# Reading a nanobody interface on a Bacillus DUF6908 protein

A tyrosine stands out on one strand of our target, a DUF6908 domain-containing protein from Bacillus. Its ring offers a packing surface and its hydroxyl a hydrogen bond, in a site otherwise rich in charged residues. What should a nanobody bring to such a surface?

The target sequence, possibly one domain of the protein: MEFKQFRKILEQIIVKYSGMTLVEFMKTEEKTVKIEKEGFLTFTIEKCVDTLYIGYYREENGDLISDPIFVFQLKNNFWFPVRLEQYIQDTEIGNFDATSKYYYYPKRFKSVKNFASQCSREWKEYYLAR

The starting nanobody: EVQLVESGGGVVQPGGSLRLSCAASGFTFKNAPLYWYRQAAGIERELIASIHHSGSTAYVDSVKGRFTISRDNSENTMYLQMNSLRAEDTGLYYCAAREFTLTAGVDDDPKYWGQGTLVTVSS

The two are predicted to dock like this:
């Protein structure tokens, strides 16, 4: 149900670059980590209360454009995937209904999970390697 | 010069409603993450709601289902609709904004703050 490989790699990036333990980071209500690497857009991890935004923004004509940004809702020590934001389209992966129960779209979930796994393997090489 | 000006505070009975506004100028409003904070007497300021530049919202548990944050980028204005108000919602309400930059670093506090608008919930 969860993007486990993606989460594991992103937790390591958070710890390396935030100056916090993972427990401390997850307790903050607002935190943004921005990582520059030559030849890449600035990598951004934003925590807003219980929502995580992870990935890259581009600036075009004064607008911030997500490309890509993975969006998760943090609940009960799980990273629930909710949306993928991309330059040409956004994909809703899942959400919570009125009773706070998680639902998701199986084909979109599978497709985005595969893409997230690919991105996380690249990000491990870029941001966690020597 | 950056300015954030709150309005709409007042006195209301429990169960009542208020709508707060935050008029902003001096920065690129449409790209900025925006926040409502509140401060009760003798307590540190607490984040209660945020709205991302994408329009996505987040709320602390104590206000979920009762408060709604929104933004109007054409008017450079953020709003907080407060319903089902309780005595514990009494306090000074601040709007705040983060300067969004792509410079490396770790950001944990909004850069820009309003002066606050007082909300009093009492019978």
């Amino acid at each position: 149900m969860e993007f486990k490989q993606f989460r594991k790699i992103l937790e390591q990036i958070i710890v390396k670059y935030s100056g916090m333990t993972l427990v401390e980071f997850m307790k903050t209500e607002e935190k943004t980590v921005k990582i520059e690497k030559e030849g890449f857009l600035t990598f951004t991890i934003e925590k807003c209360v219980d929502t995580l935004y992870i990935g890259y923004y581009r600036e075009e004509n004064g607008d911030l454009i997500s490309d890509p940004i993975f969006v998760f809702q943090l609940k009960n020590n799980f990273w629930f995937p909710v949306r993928l934001e991309q330059y040409i389209q956004d994909t809703e992966i899942g959400n919570f209904d009125a009773t706070s129960k998680y639902y998701y779209y199986p084909k979109r979930f599978k497709s985005v999970k595969n893409f997230a796994s690919q991105c996380s393997r690249e990000w491990k090489e870029y941001y966690l390697a020597r | 010069e950056v300015q954030l000006v709150e309005s709409g505070g007042g006195v209301v009975q429990p169960g009542g409603s208020l709508r707060l506004s935050c008029a902003a100028s001096g920065f690129t409003f449409k790209n900025a993450p925006l926040y409502w904070y509140r401060q009760a007497a003798g307590i540190e300021r607490e984040l209660i709601a945020s709205i991302h530049h994408s329009g996505s919202t987040a709320y602390v548990d104590s206000v979920k289902g009762r408060f709604t944050i929104s933004r109007d980028n054409s008017e450079n204005t953020m709003y907080l609709q407060m319903n089902s108000l309780r005595a514990e919602d009494t306090g000074l309400y601040y709007c705040a904004a983060r300067e969004f930059t792509l410079t490396a670093g770790v950001d944990d506090d909004p850069k820009y703050w309003g002066q606050g608008t007082l909300v009093t919930v009492s019978s």

Numbering runs sequentially along each chain and follows no antibody scheme. All structures and binding outcomes here are computed, with no affinity measurements behind them.

That tyrosine is target Y57. Together with target L64, it forms a patch covered by the binder's H53 and F100. Binder CDR3 also runs along the target strand bearing T32 and K34, while CDR1 and CDR2 meet acidic target residues, including E30, E46 and D63. Each mutant is compared with the reference, meaning the best design so far. Every replacement is in the binder, and target residues are marked as such.

## CDR2 and the CDR3 loop

What does A58L, in CDR2, do to binding?

Prediction: affinity decreases sharply, and the starting design remains the reference. A58 rests against target V49, but with leucine the complex cannot be modelled reliably. A larger hydrophobic group might seem a natural partner for valine, yet there may be room here for little more than a methyl.

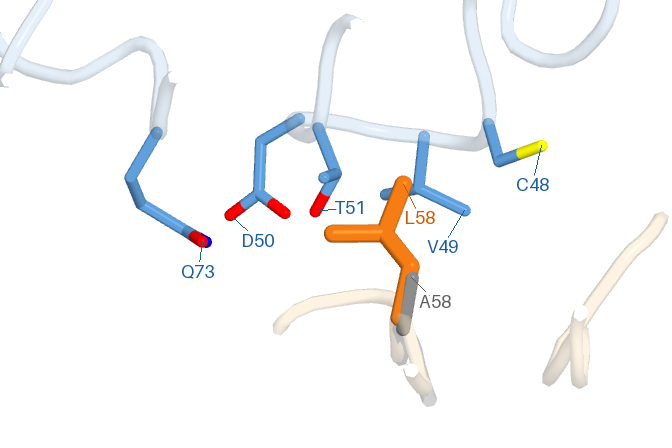
A58L laid onto the reference pose, with the old side chain in gray, the new one in orange, and target C48, V49, D50 and T51 in blue. These views use one predicted model apiece and draw its polar contacts as dashes; some don't hold up in repeat predictions, and the text doesn't count them.

How does L102V, in CDR3, fare?

Prediction: binding is much weaker. L102 lies against target T42 and hydrogen-bonds to it through the backbone. The mutant has no dependable placement to inspect, though valine, shorter and branched next to the main chain, could disturb this part of the loop.

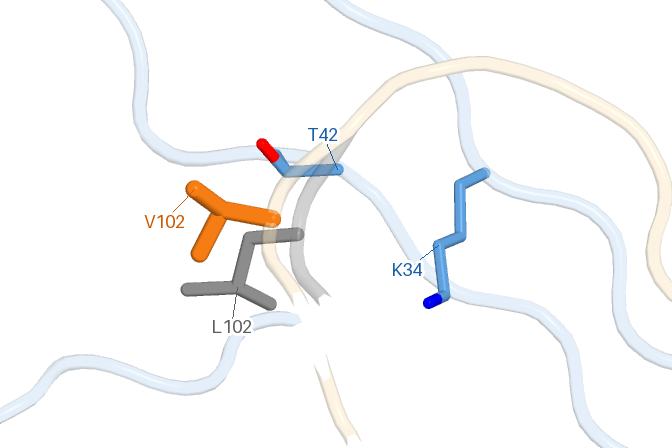
L102V beside target K34 and T42.

What if H52R in CDR2 is combined with L102Y?

Prediction: affinity increases, and H52R/L102Y becomes the reference. H52 hydrogen-bonds to target E46 and Y57; arginine forms a salt bridge with that glutamate and retains the packing against target Y53. Y102 preserves leucine's contacts with target T42. New hydrogen bonds also link binder L47, H53 and S56 to target E29, S66 and Y53, respectively. The charge pair is an attractive explanation, but neither replacement is tested alone.

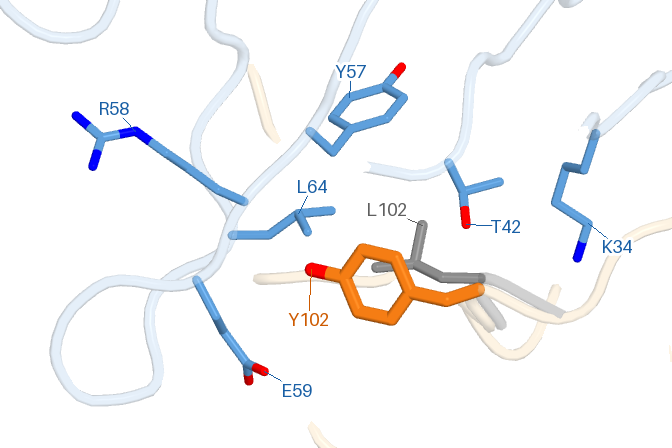
L102Y with target K34, T42, Y57 and L64.

Next door in CDR3, what follows from T101W?

Prediction: binding weakens. T101 makes backbone and side-chain hydrogen bonds with target K34, which tryptophan exchanges for packing against target Y57 and L64. Binder L47, Y102 and A104 lose backbone hydrogen bonds too. The added hydrophobic contact apparently fails to repay the loss of polar anchoring.

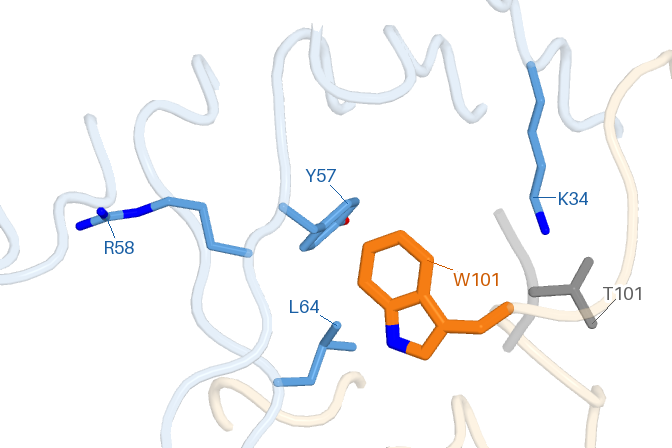
T101W among target K34, Y57, R58 and L64.

## The charged residues of CDR3

Where does the pair R98Y/D107E take us?

Prediction: to far lower affinity. In the reference, R98 forms a salt bridge with target E30, while D107 forms one with target K34 and pairs its backbone with target T32. The mutant yields no trustworthy bound arrangement. Removing the positive charge, lengthening the acid, or both could be responsible.

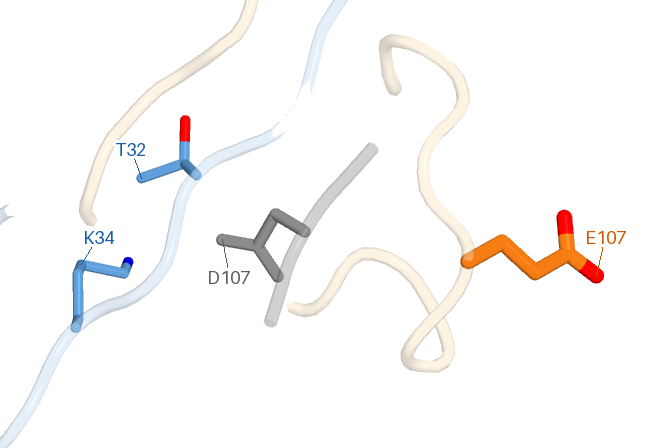
D107E superimposed on the reference pose, near target T32 and K34.

Suppose the neighbouring aspartates become neutral, as in D107S/D108N. What then?

Prediction: affinity is essentially unchanged, and the reference stays. The salt bridges to target K34 and K31 disappear, along with hydrogen bonds from binder T101 and T103 to target K34. Yet S107 keeps the backbone pairing with target T32, and N108 still leans on target K31. This suggests that backbone register and fit matter more here than charge.

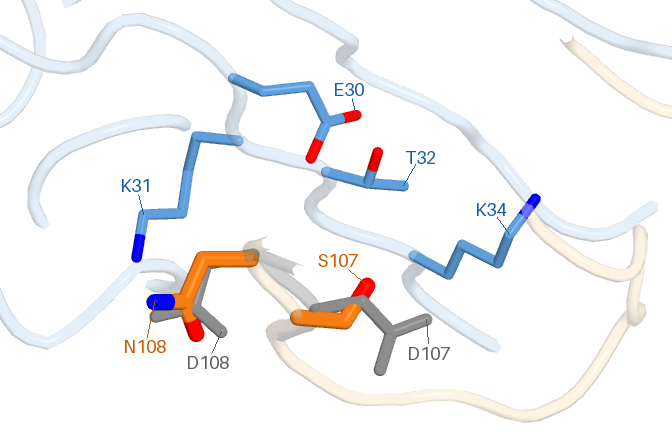
D107S/D108N alongside target E30, K31, T32 and K34.

And D108H on its own?

Prediction: binding is weaker. Aspartate's salt bridge and packing with target K31 give way to a hydrogen bond, and binder T103 loses its backbone bond to target K34. Charge loss alone is a poor explanation, since the preceding mutant tolerates it. Asparagine resembles aspartate in shape and keeps the packing, whereas a ring may fit less comfortably.

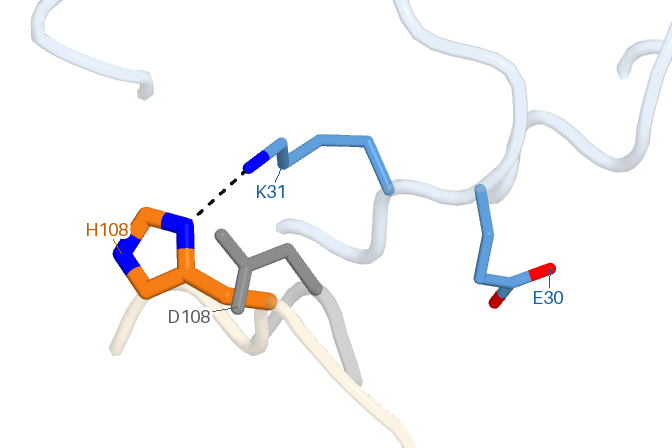
D108H next to target E30 and K31.

## Facing the target's acidic residues

What would you expect of Y35R, in CDR1?

Prediction: affinity decreases. Y35 touches target E30 and hydrogen-bonds to it. Arginine maintains the packing and makes a salt bridge, while binder R52 gains a bridge to target E85 and binder R98 a hydrogen bond to target T32. Binder L47 loses its backbone bond to target E29, but the contacts overall do not explain the decline. Perhaps stripping water from another charged group costs more than the pairing returns.

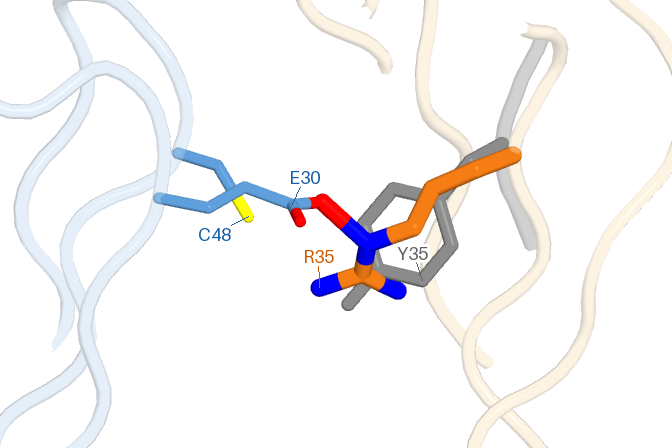
Y35R with target E30 and C48.

At the same position, how does Y35F compare?

Prediction: binding is stronger, and Y35F joins H52R/L102Y in the reference. Removing the hydroxyl eliminates the hydrogen bond to target E30, while the ring remains against that residue. Taken with the arginine result, this suggests that the position suits a nonpolar ring. A glutamate offers methylene groups for packing as well as a charge.

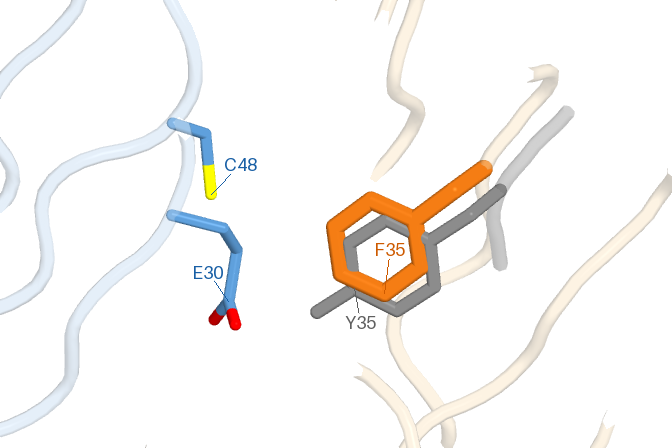
Y35F with target E30 and C48.

What happens when CDR1 and CDR3 change together in K30N/D108Y?

Prediction: affinity falls steeply. K30 and D108 form salt bridges with target D63 and K31, respectively. The mutant lacks those charges and has no convincing modelled complex. A ring at 108 recalls the histidine result, but its effect cannot be separated from the loss of the lysine.

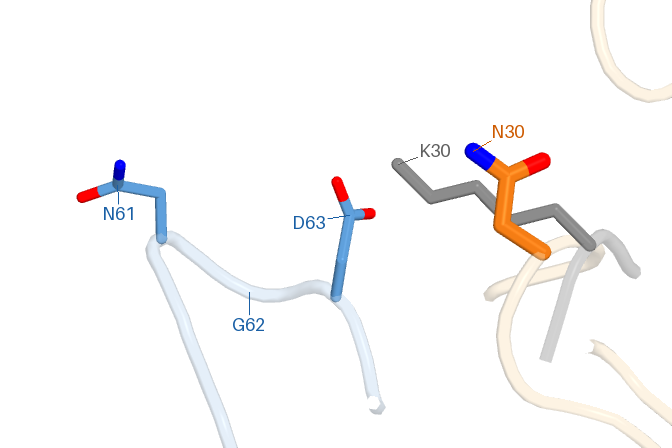
K30N by the target loop of N61, G62 and D63.

Back in CDR2, what is the effect of R52E?

Prediction: binding becomes far weaker. In the current reference, R52 pairs with target E46, lies against target Y53 and hydrogen-bonds to target Y57. The mutant cannot be positioned with confidence. Repulsion is a likely reason, since an acid would now face an acid.

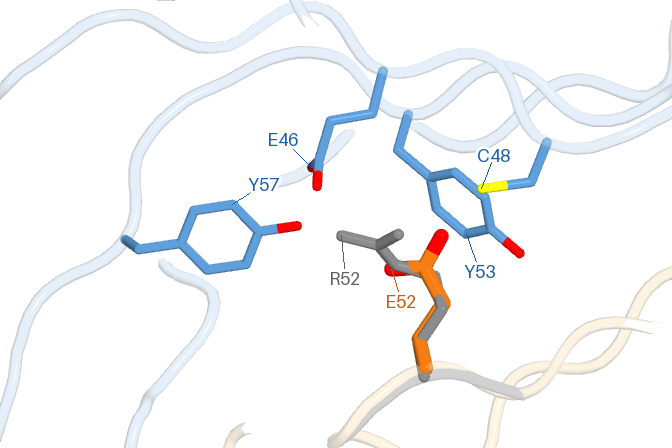
R52E overlaid on the reference pose, with target E46, C48, Y53 and Y57.

## Around the target's tyrosines

How does the design respond to P33F, in CDR1?

Prediction: affinity rises, and P33F is carried into the reference. Proline makes no persistent target contact, whereas phenylalanine reaches target Y57 and L64. Binder N31 also gains packing against target D63, and binder F35 against target C48. The ring probably fills unused space. Compare T101W, which reaches the same patch but sacrifices hydrogen bonds in doing so.

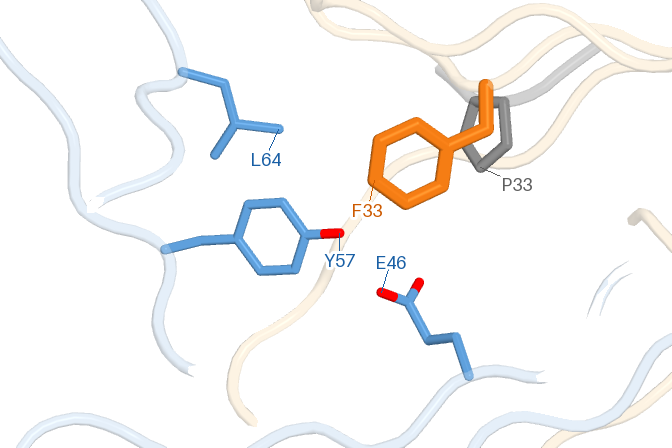
P33F with target E46, Y57 and L64.

What about S56E, in CDR2?

Prediction: affinity decreases. Serine both touches and hydrogen-bonds to target Y53. Glutamate keeps only the packing there and adds a salt bridge with target R83, but it also sits close to target E85. Binder S54 loses its hydrogen bond to that acid, and binder D108 its packing against target K31. Repulsion and lost contacts plausibly outweigh the new bridge.

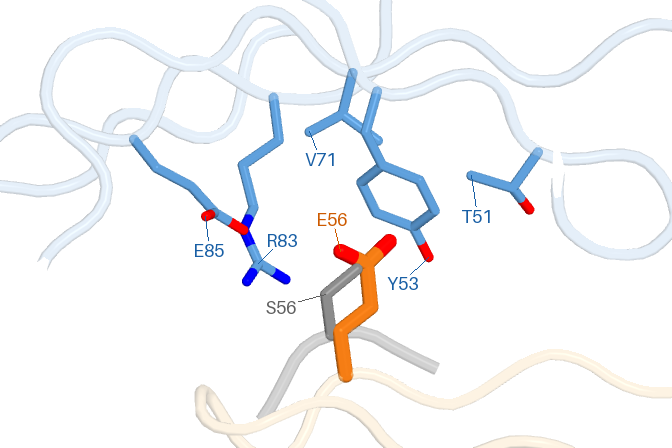
S56E among target T51, Y53, R83 and E85.

Which way does N31Y/S56V, spanning CDR1 and CDR2, move binding?

Prediction: it is much weaker. Y31 keeps asparagine's hydrogen bond to the backbone of target G62 and adds packing there, but loses the bond to the backbone of target L64. V56 touches target Y53 and R83 without serine's hydrogen bond, and binder D108 again loses packing against target K31. Small polar groups may suit these positions better than bulk, although the loss cannot be assigned to either replacement.

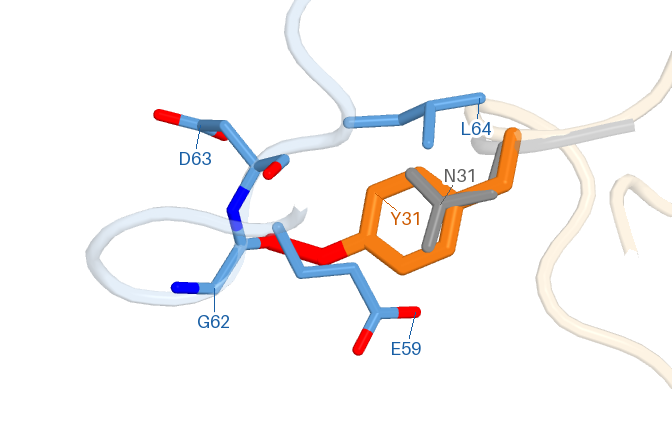
N31Y beside target E59, G62, D63 and L64.

What comes of R52L/F100G, in CDR2 and CDR3?

Prediction: affinity drops greatly. L52 still meets target Y53 but lacks arginine's links to target E46 and Y57. Glycine removes the ring covering target Y57 and L64, and only grazes the leucine. Binder F33, F35 and T101 also lose contacts with target L64, C48 and K34, respectively. Charge pairing and aromatic packing disappear together, so either may drive the result.

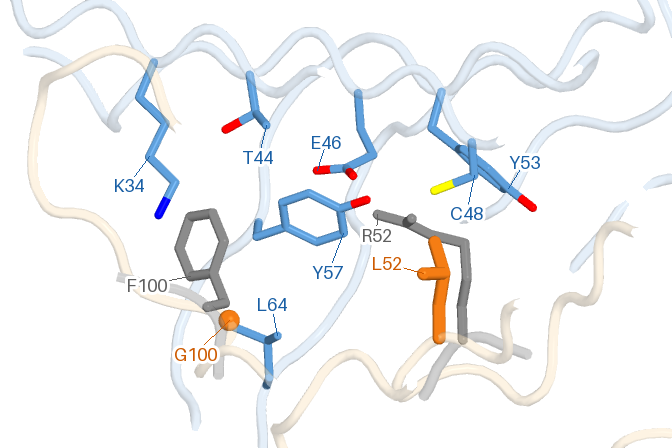
R52L/F100G with target E46, Y53, Y57 and L64.

## The interface as a whole

The best design is P33F/Y35F/H52R/L102Y. Its interface is modelled with confidence, and its predicted binding is much stronger than that of the starting nanobody.

Its sequence: EVQLVESGGGVVQPGGSLRLSCAASGFTFKNAFLFWYRQAAGIERELIASIRHSGSTAYVDSVKGRFTISRDNSENTMYLQMNSLRAEDTGLYYCAAREFTYTAGVDDDPKYWGQGTLVTVSS

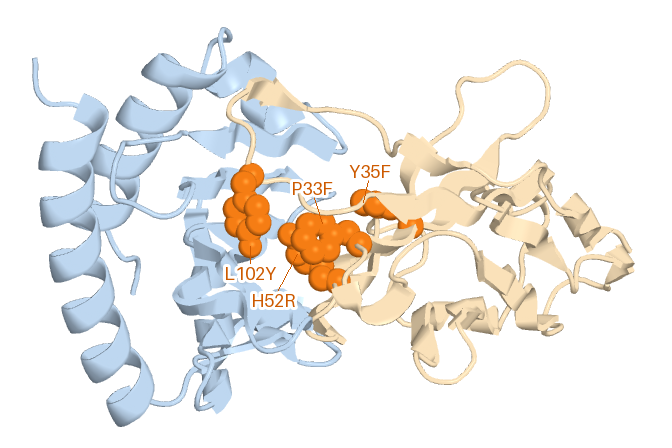
The final complex, with the target in pale blue, the binder in pale orange, and the side chains that differ from the start as orange spheres.

So what does this target want? The predictions favor aromatic cover over target Y57 and L64, supplied by binder F33, H53 and F100, and a nonpolar ring at binder position 35. They favor designs with positive side chains in particular places: binder R52 at target E46, binder R98 at target E30 and E46, and binder K30 at target D63. In the favored designs, CDR3 keeps its backbone hydrogen bonds with target T32, K34, E36 and T42, with threonine at binder position 101 and tyrosine or leucine at 102.

Elsewhere on the binder, compact residues do best in the predictions: alanine at 58, serine at 56, probably asparagine at 31, and small polar side chains at 107 and 108, where charge appears dispensable. The choices to avoid are bulk at 58 or 101, valine at 102, a ring at 108, an acid at 52 or 56, and arginine at 35, even where they offer a new salt bridge or extra packing.